Substitutions in a nanobody modelled against ribosomal protein bS6

An arginine stands out on one strand of the target, at the head of a run of valine, leucine and isoleucine residues, with a helix and a tyrosine-bearing loop nearby. The target is the small ribosomal subunit protein bS6 from an Omnitrophica bacterium, and the binder is a 122-residue nanobody. All structures and effects described here were predicted by computation and judged at the interface, without experimental measurement.

Target sequence: MKKYEAMFIVKPDMGKDELKKTEDSIGETITKNKGKVEKCEQWGRRRLAYPIKRYMDGEYYLYEFEIEPGSISSITSSYKLNENILRVLVIAREG

Starting nanobody: QVQLVESGGGSVQPGGSLRLSCVVSGYTFSLVYIGWFRQVPGKGLEWVSGIDVGVGLTYYADSVKGRFTISQDNAKNTVYLQMNSLKPEDTAMYYCAATENQIVVVDLLDYWGKGTQVTVSS

The predicted pose of the binder on its target:
Amino acid sequence: MKKYEAMFIVKPDMGKDELKKTEDSIGETITKNKGKVEKCEQWGRRRLAYPIKRYMDGEYYLYEFEIEPGSISSITSSYKLNENILRVLVIAREG
Amino acid sequence: QVQLVESGGGSVQPGGSLRLSCVVSGYTFSLVYIGWFRQVPGKGLEWVSGIDVGVGLTYYADSVKGRFTISQDNAKNTVYLQMNSLKPEDTAMYYCAATENQIVVVDLLDYWGKGTQVTVSS
């Protein structure tokens, strides 16, 4: 188990139900791969320095979690397939 | 094809400062993340700092927080690493690296520079 943080940028135009499904999917992908979510923090809507998939804004979520390092490729492959996730940046934490 | 060229390395005394540059050329409007790494001969590669180009967020390893500052100048296609309060432990070959993937794992970057040597000694 190793500690990670990841910044997710999701589409800003989703209705409440679609947004909740996206948030749930982010966390469920981690737990499905035997990880543990330590923290989820909404950073709100922010303007992007350049468009991502034609969106000029994104909704920002910071996740802190623990997972086996070998599972990182599995979760990132899953996030790549989610059309509502514009970007993910995963960083290993020291510790 | 993206190319990265580091510069700004050199020798300084402990407590000194250096600014590294990473100049990006080629097809670059799609870069997502640029990071700095360092390596001491015979040791593994250590992540130092990075910048999320699209959103401007900066990240630092605990060993360099408060001493190093990463920044970008998009007009010059350059990312800088300002290194202050340098210690002998900061002696290493410093590399910049980057990726175009929107799903970024900092340990798995696609493009790498050749490196610039930083030496901190009396």
């Amino acid at each position: 188990m190793k500690k990670y943080e990841a910044m997710f940028i999701v589409k800003p135009d989703m209705g409440k139900d679609e947004l909740k499904k996206t948030e749930d999917s982010i966390g469920e992908t981690i737990t499905k791969n035997k990880g543990k979510v330590e923290k989820c923090e909404q950073w709100g809507r922010r303007r992007l320095a350049y468009p991502i998939k034609r969106y000029m804004d994104g909704e920002y979520y910071l996740y802190e979690f623990e997972i086996e390092p070998g599972s990182i490729s599995s979760i990132t492959s899953s996030y790549k397939l989610n059309e509502n996730i514009l970007r993910v940046l995963v960083i290993a934490r020291e510790g | 094809q993206v190319q990265l060229v580091e510069s700004g390395g050199g020798s300084v005394q402990p407590g000194g400062s250096l600014r590294l540059s990473c100049v990006v050329s080629g097809y670059t409007f799609s870069l997502v993340y640029i990071g700095w790494f360092r390596q001491v001969p015979g040791k593994g590669l250590e992540w130092v700092s990075g910048i999320d180009v699209g959103v401007g967020l900066t990240y630092y390893a605990d060993s360099v927080k408060g001493r190093f500052t990463i920044s970008q100048d998009n007009a010059k296609n350059t990312v800088y690493l300002q290194m202050n309060s340098l210690k002998p432990e900061d002696t290493a070959m410093y590399y910049c690296a980057a990726t175009e993937n929107q799903i970024v794992v900092v340990d798995l970057l696609d493009y790498w520079g050749k490196g610039t040597q930083v030496t901190v000694s009396s």

Residues are numbered sequentially along each chain, without an antibody numbering scheme. Every substitution was in the nanobody, and each variant was built on, and compared with, the best design so far.

The starting design could not be placed on the target with confidence, so none of its residues had assignable contacts. V32E+L57E replaced hydrophobic residues in CDR1 and CDR2 with glutamates. The variant ranked worse and also lacked a reliable pose, leaving no contacts to explain the result.

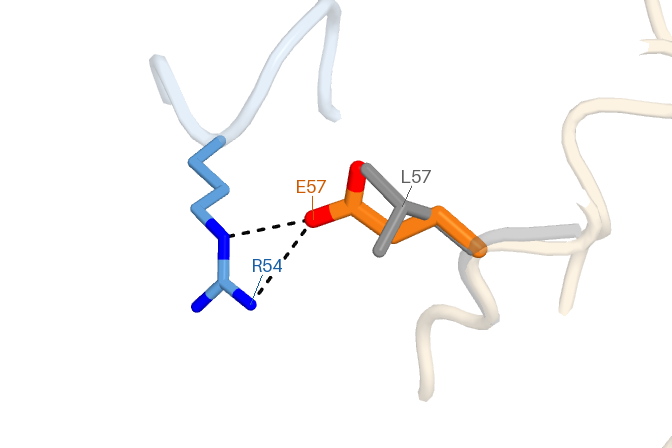
L57E near target R54, with the earlier binder overlaid on the new pose; in the close-ups, old side chains are gray, new ones orange and target residues blue. Here and below, any dashes link polar atoms that lie close in one sampled model; only those that persist from model to model count as bonds in the text.

I103D put a carboxylate in place of a CDR3 isoleucine with no established partner. Predicted binding was reduced, and the placement stayed uncertain. Losing a hydrophobic side chain may have mattered, but the model could not show how.

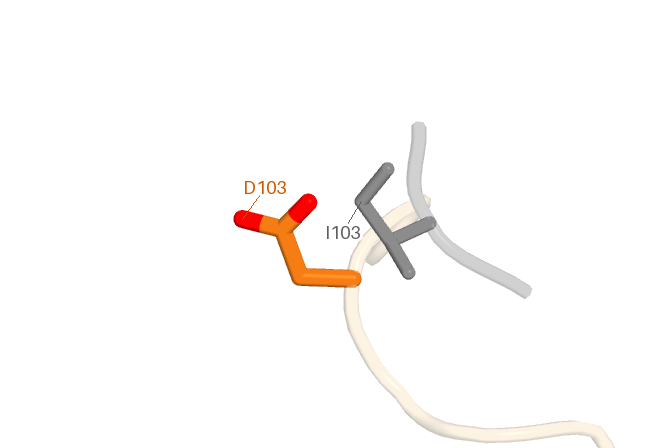
I103D, with the earlier binder overlaid on the new pose and no target residue close enough to draw.

I103T+V106P changed the same isoleucine and a nearby CDR3 valine, likewise without known contacts. This pair was predicted to weaken binding. No dependable pose emerged, and the effects of the smaller, more polar threonine and the rigid proline could not be separated.

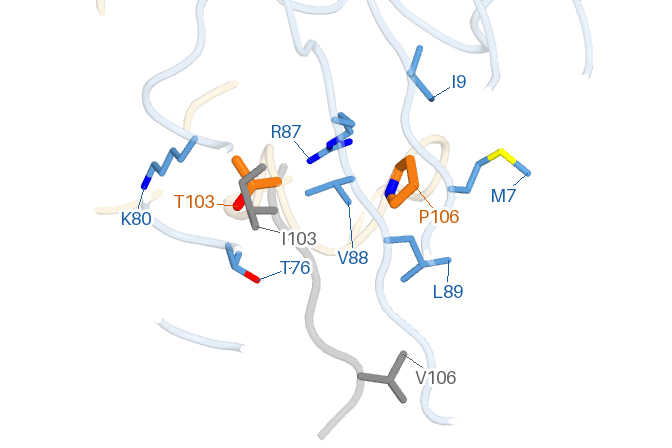
I103T+V106P with target M7, I9, T76, K80 and R87 to L89.

V55T exchanged one methyl group for a hydroxyl on a CDR2 valine that had no assigned contacts. The variant ranked far better and became the best design so far. It adopted a confident pose, with T55 against target Y60 and CDR3 forming backbone hydrogen bonds to the target strand at V88 and V90. Threonine keeps the branched shape of valine while adding polarity, which may suit a partly exposed position, although the contacts did not explain so large a change.

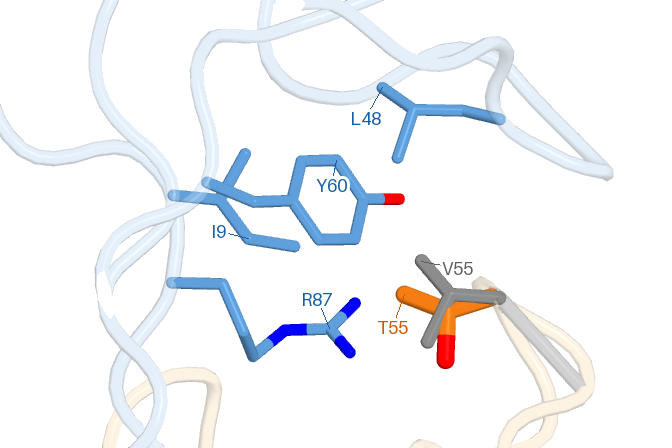
V55T with target I9, L48, Y60 and R87.

Q102P+D107E altered two CDR3 residues. Q102 had hydrogen bonded to target R87 and paired its backbone with target V88, whereas D107 only grazed target A92. Predicted binding fell sharply, and the pose became unreliable. Proline lacks both the side-chain amide and the backbone NH of glutamine, making Q102P the likelier cause, though neither substitution was tested alone.

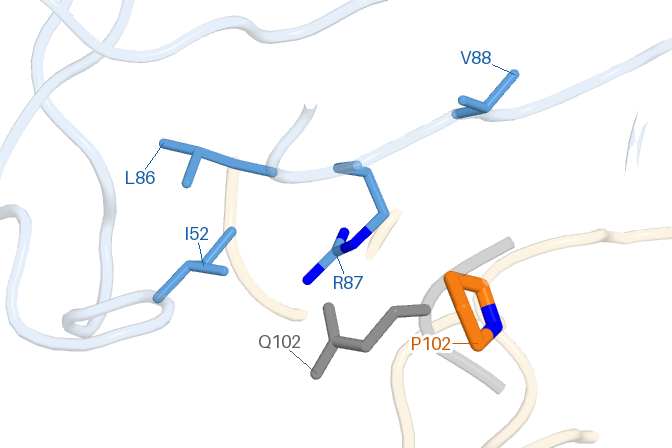
Q102P, overlaid on the earlier design's pose, with target I52, L86, R87 and V88.

In CDR2, D52R+L57F replaced an aspartate that formed a salt bridge with target R87 and touched target L89, together with a leucine lying against target W43. The combination was expected to reduce affinity greatly. The complex was no longer modelled with confidence. An arginine facing R87 would turn attraction into repulsion, and the larger phenylalanine may also have fitted poorly.

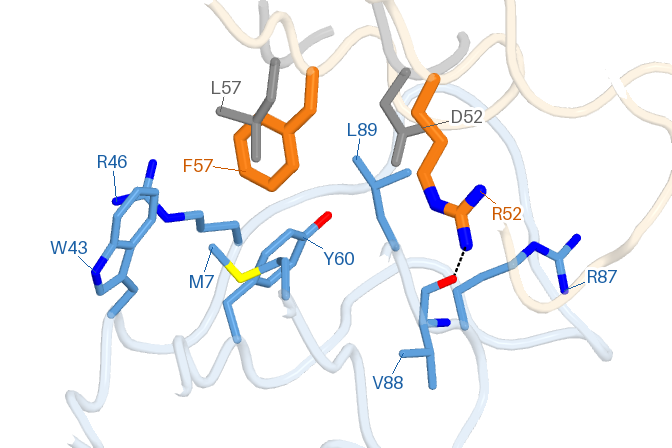
D52R+L57F with target M7, W43, Y60, R87 and L89.

Y59V+V106D involved two residues on the target's hydrophobic strand. Y59 of CDR2 covered target L89 and I91, while V106 touched I91 and made a backbone hydrogen bond with target V90. The variant ranked far worse and had no settled position. Shrinking the tyrosine and bringing a charge up to I91 could each have spoiled this nonpolar contact.

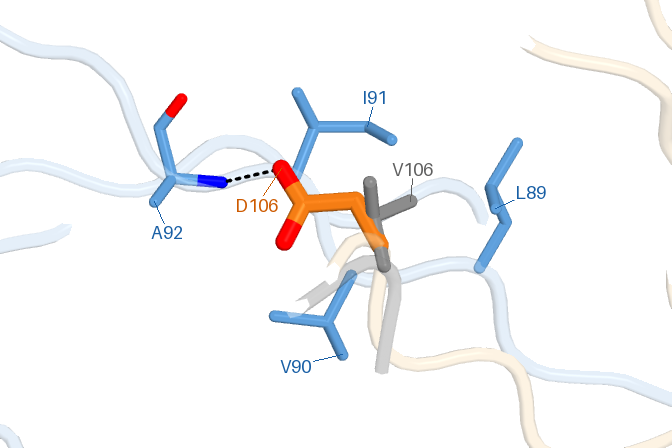
V106D with target L89, V90, I91 and A92.

T55F introduced an aromatic ring where threonine had rested on target Y60. It was predicted to weaken binding, and confidence in the pose was lost. The ring was plausibly too bulky for the space beside that tyrosine.

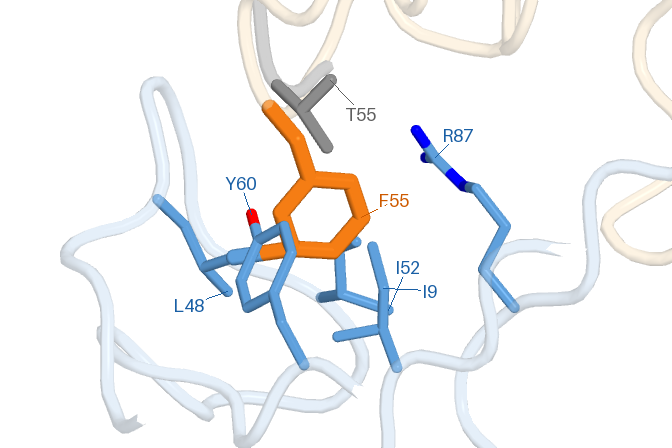
T55F with target I9, L48, I52, Y60 and R87.

T55S removed the methyl group from the same Y60-contacting threonine while keeping its hydroxyl. Predicted binding was again reduced, with no trustworthy pose. A hydroxyl alone was apparently insufficient, suggesting that the branched shape also contributed to packing.

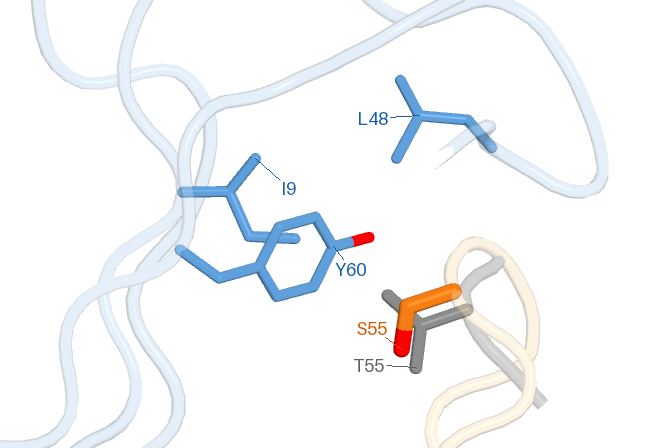
T55S with target I9, L48 and Y60.

T55V+D107N restored the original valine at the contact with target Y60 and neutralized the aspartate that skimmed target A92. The variant ranked worse, and its placement was uncertain. The reversion could account for this, since the starting design had behaved similarly, but a role for D107N was not excluded. Taken together, the results at position 55 suggested a need for both the shape and the polarity of threonine.

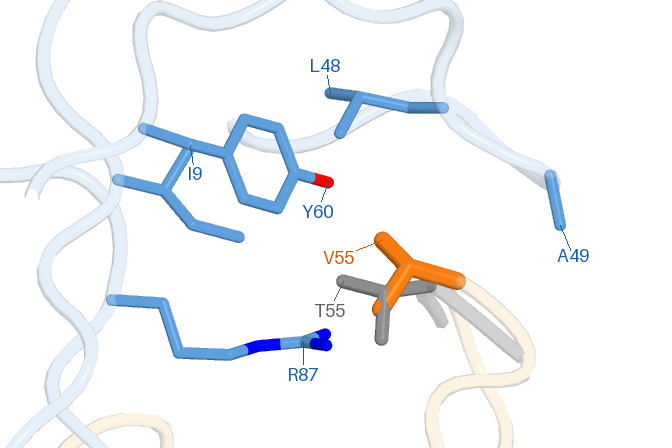
T55V with target I9, L48, A49, Y60 and R87.

G54D added a side chain to a CDR2 glycine whose backbone hydrogen bonded to target A49. This substitution was predicted to strengthen binding greatly and was carried forward alongside V55T. D54 formed a salt bridge with target R87, packed against that residue and target I52, and made backbone hydrogen bonds with both A49 and Y50 of the target loop. Elsewhere, binder N74 gained a hydrogen bond to Y50 as binder L31 lost one, Q102 added a backbone hydrogen bond to R87, and I103 reached target Y79. A second carboxylate at the arginine, combined with closer pairing to the loop, probably explained the gain.

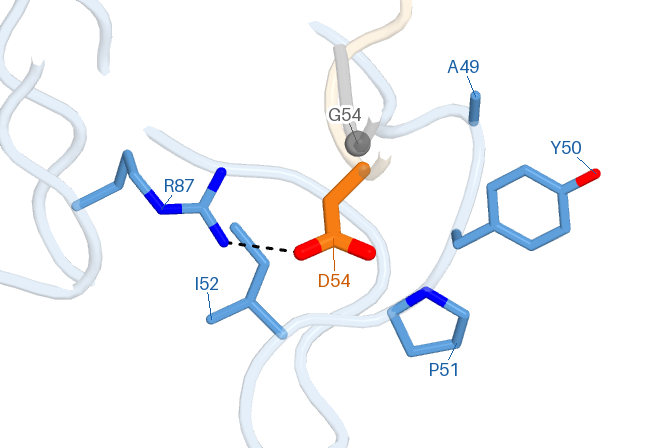
G54D with target A49, Y50, P51, I52 and R87.

V106P, now made alone, replaced the valine that paired with the backbone of target V90 and lay against target I91. Predicted binding was much reduced, and the model no longer placed the nanobody reliably. Proline is nonpolar but cannot donate a backbone hydrogen bond and fits poorly within a paired strand, so it probably disrupted the pairing of CDR3 with the target.

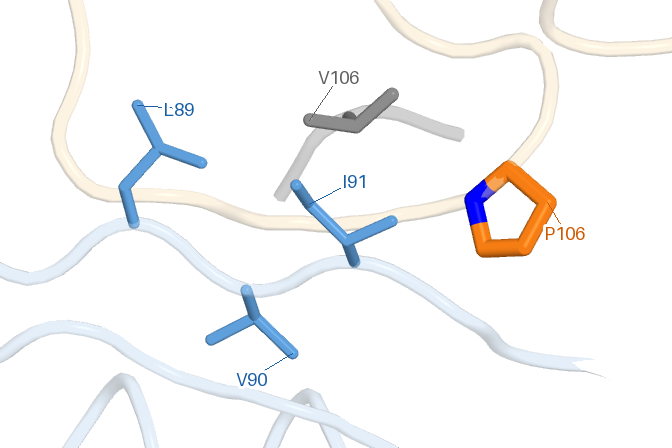
V106P, overlaid on the earlier design's pose, with target L89, V90 and I91.

D52I+D54R replaced both aspartates that formed salt bridges with target R87. D52 also touched target L89, and D54 engaged target A49, Y50 and I52. The variant ranked far worse, without a credible pose. The likely reason was that R87 lost both acidic partners and faced a new positive charge, although the share of each substitution was unknown.

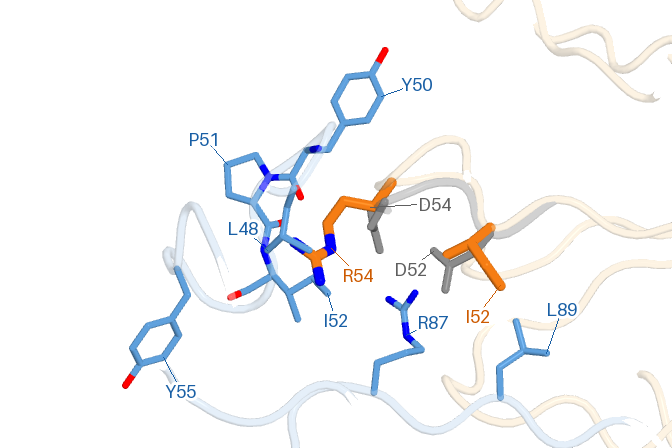
D52I+D54R, overlaid on the earlier design's pose, with target L48, Y50, I52, R87 and L89.

I103S shortened the isoleucine that nestled among target T76, Y79 and K80 on the helix and V88 on the strand. A large loss of affinity was predicted, and the pose became uncertain. Serine is presumably too small and polar to fill this space between helix and strand. That reading also fitted the earlier variants carrying aspartate or threonine here.

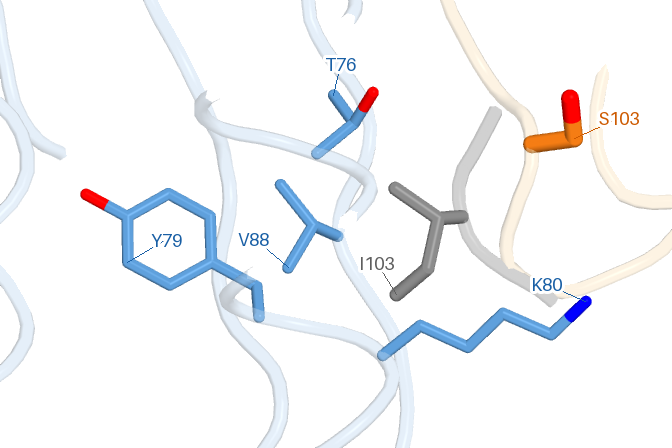
I103S with target T76, Y79, K80 and V88.

V53L+N101D changed a CDR2 valine in marginal contact with target A49 and Y50, and a CDR3 asparagine with no persistent partner. Predicted binding was improved, and both substitutions joined the best design so far. D101 formed a salt bridge with target K80, while L53 only brushed Y50. T55 gained contact with target L48, and the binder's framework drew against Y50 through K76 packing and an N74 backbone hydrogen bond. Packing was lost between binder W47 and target R93, D52 and target L89, and D54 and target R87. The new charge pair offered the simplest explanation, but leucine may have helped by repositioning CDR2.

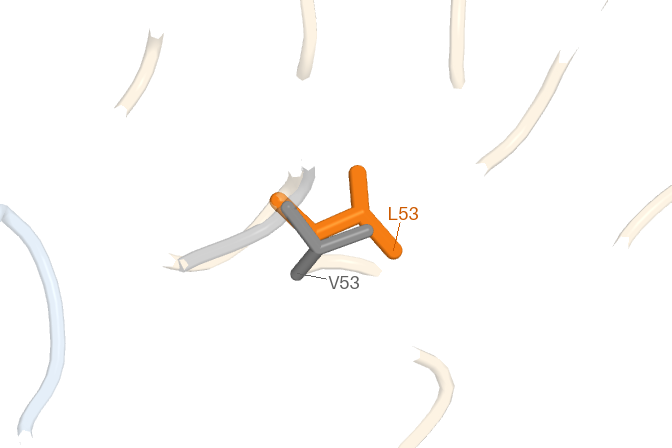
V53L, with no target residue close enough to draw.

L53Y enlarged the leucine that lightly touched target Y50. The variant ranked worse. Tyrosine made only glancing contact with target A49 and Y50. Although D52 and D54 recovered their packing on L89 and R87, T55 lost target L48, N74 lost its backbone hydrogen bond to Y50, and V106 lost L89. The ring seemed to shift neighboring contacts while adding little of its own.

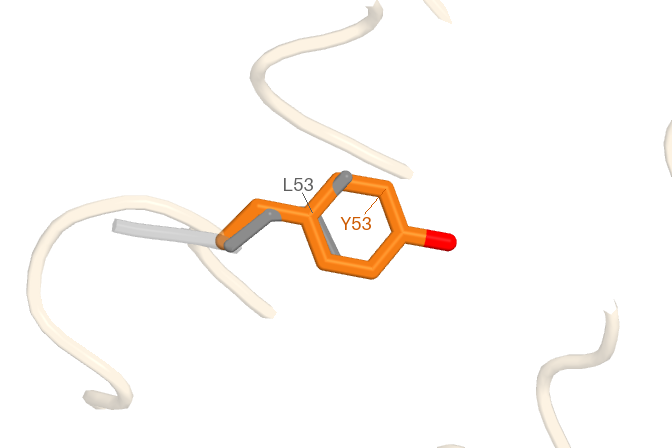
L53Y, with no target residue close enough to draw.

E100D+L108D placed aspartates at two CDR3 positions that had no lasting contact with the target. The pair was expected to enhance affinity and was retained. Neither new residue made a steady contact, and Q102 lost its backbone hydrogen bond to target R87, so the contacts did not explain the improvement. Loop conformation or added negative charge near a basic site may have contributed.

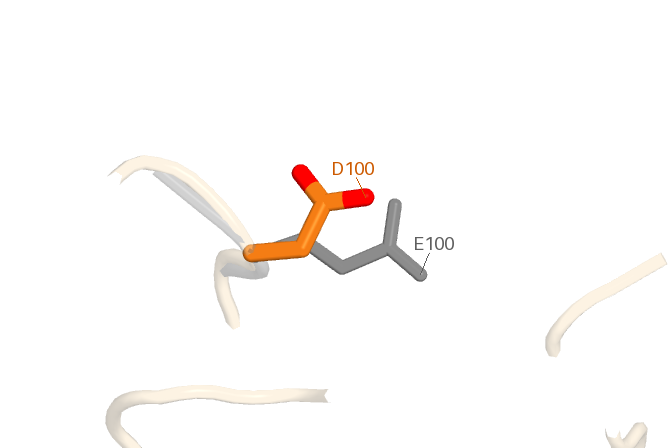
E100D, with no target residue close enough to draw.

The best design overall carried V53L+G54D+V55T+E100D+N101D+L108D. It ranked far better than the starting nanobody and had a confidently predicted interface.

Final nanobody: QVQLVESGGGSVQPGGSLRLSCVVSGYTFSLVYIGWFRQVPGKGLEWVSGIDLDTGLTYYADSVKGRFTISQDNAKNTVYLQMNSLKPEDTAMYYCAATDDQIVVVDDLDYWGKGTQVTVSS

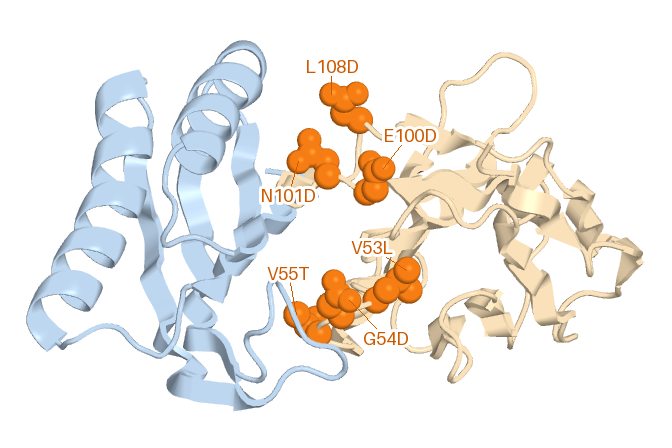
The final complex, with the target pale blue, the binder pale orange and side chains that differ from the start as orange spheres.

The predictions favored a binder that meets the target's basic residues with acids and pairs with its exposed strand. Target R87 was served by aspartates at binder positions 52 and 54 and a hydrogen bond from Q102, and target K80 by an aspartate at 101. In CDR3, Q102, V104 and V106 made backbone hydrogen bonds with target V88 and V90, while position 103 called for a sizeable hydrophobic side chain between the strand and the helix. Target L89 and I91 were covered by nonpolar and aromatic residues, including binder Y59 and V106. In CDR2, threonine was the preferred residue tried at 55, packing on target I9, L48 and Y60, next to L57 on target M7, W43 and Y60.

The predictions disfavored proline in the pairing segment of CDR3, small or polar residues at 103, and aromatic rings at 53 or 55. Variants that put arginine opposite target R87 or a charge against target I91 also ranked far worse, although each carried a second substitution.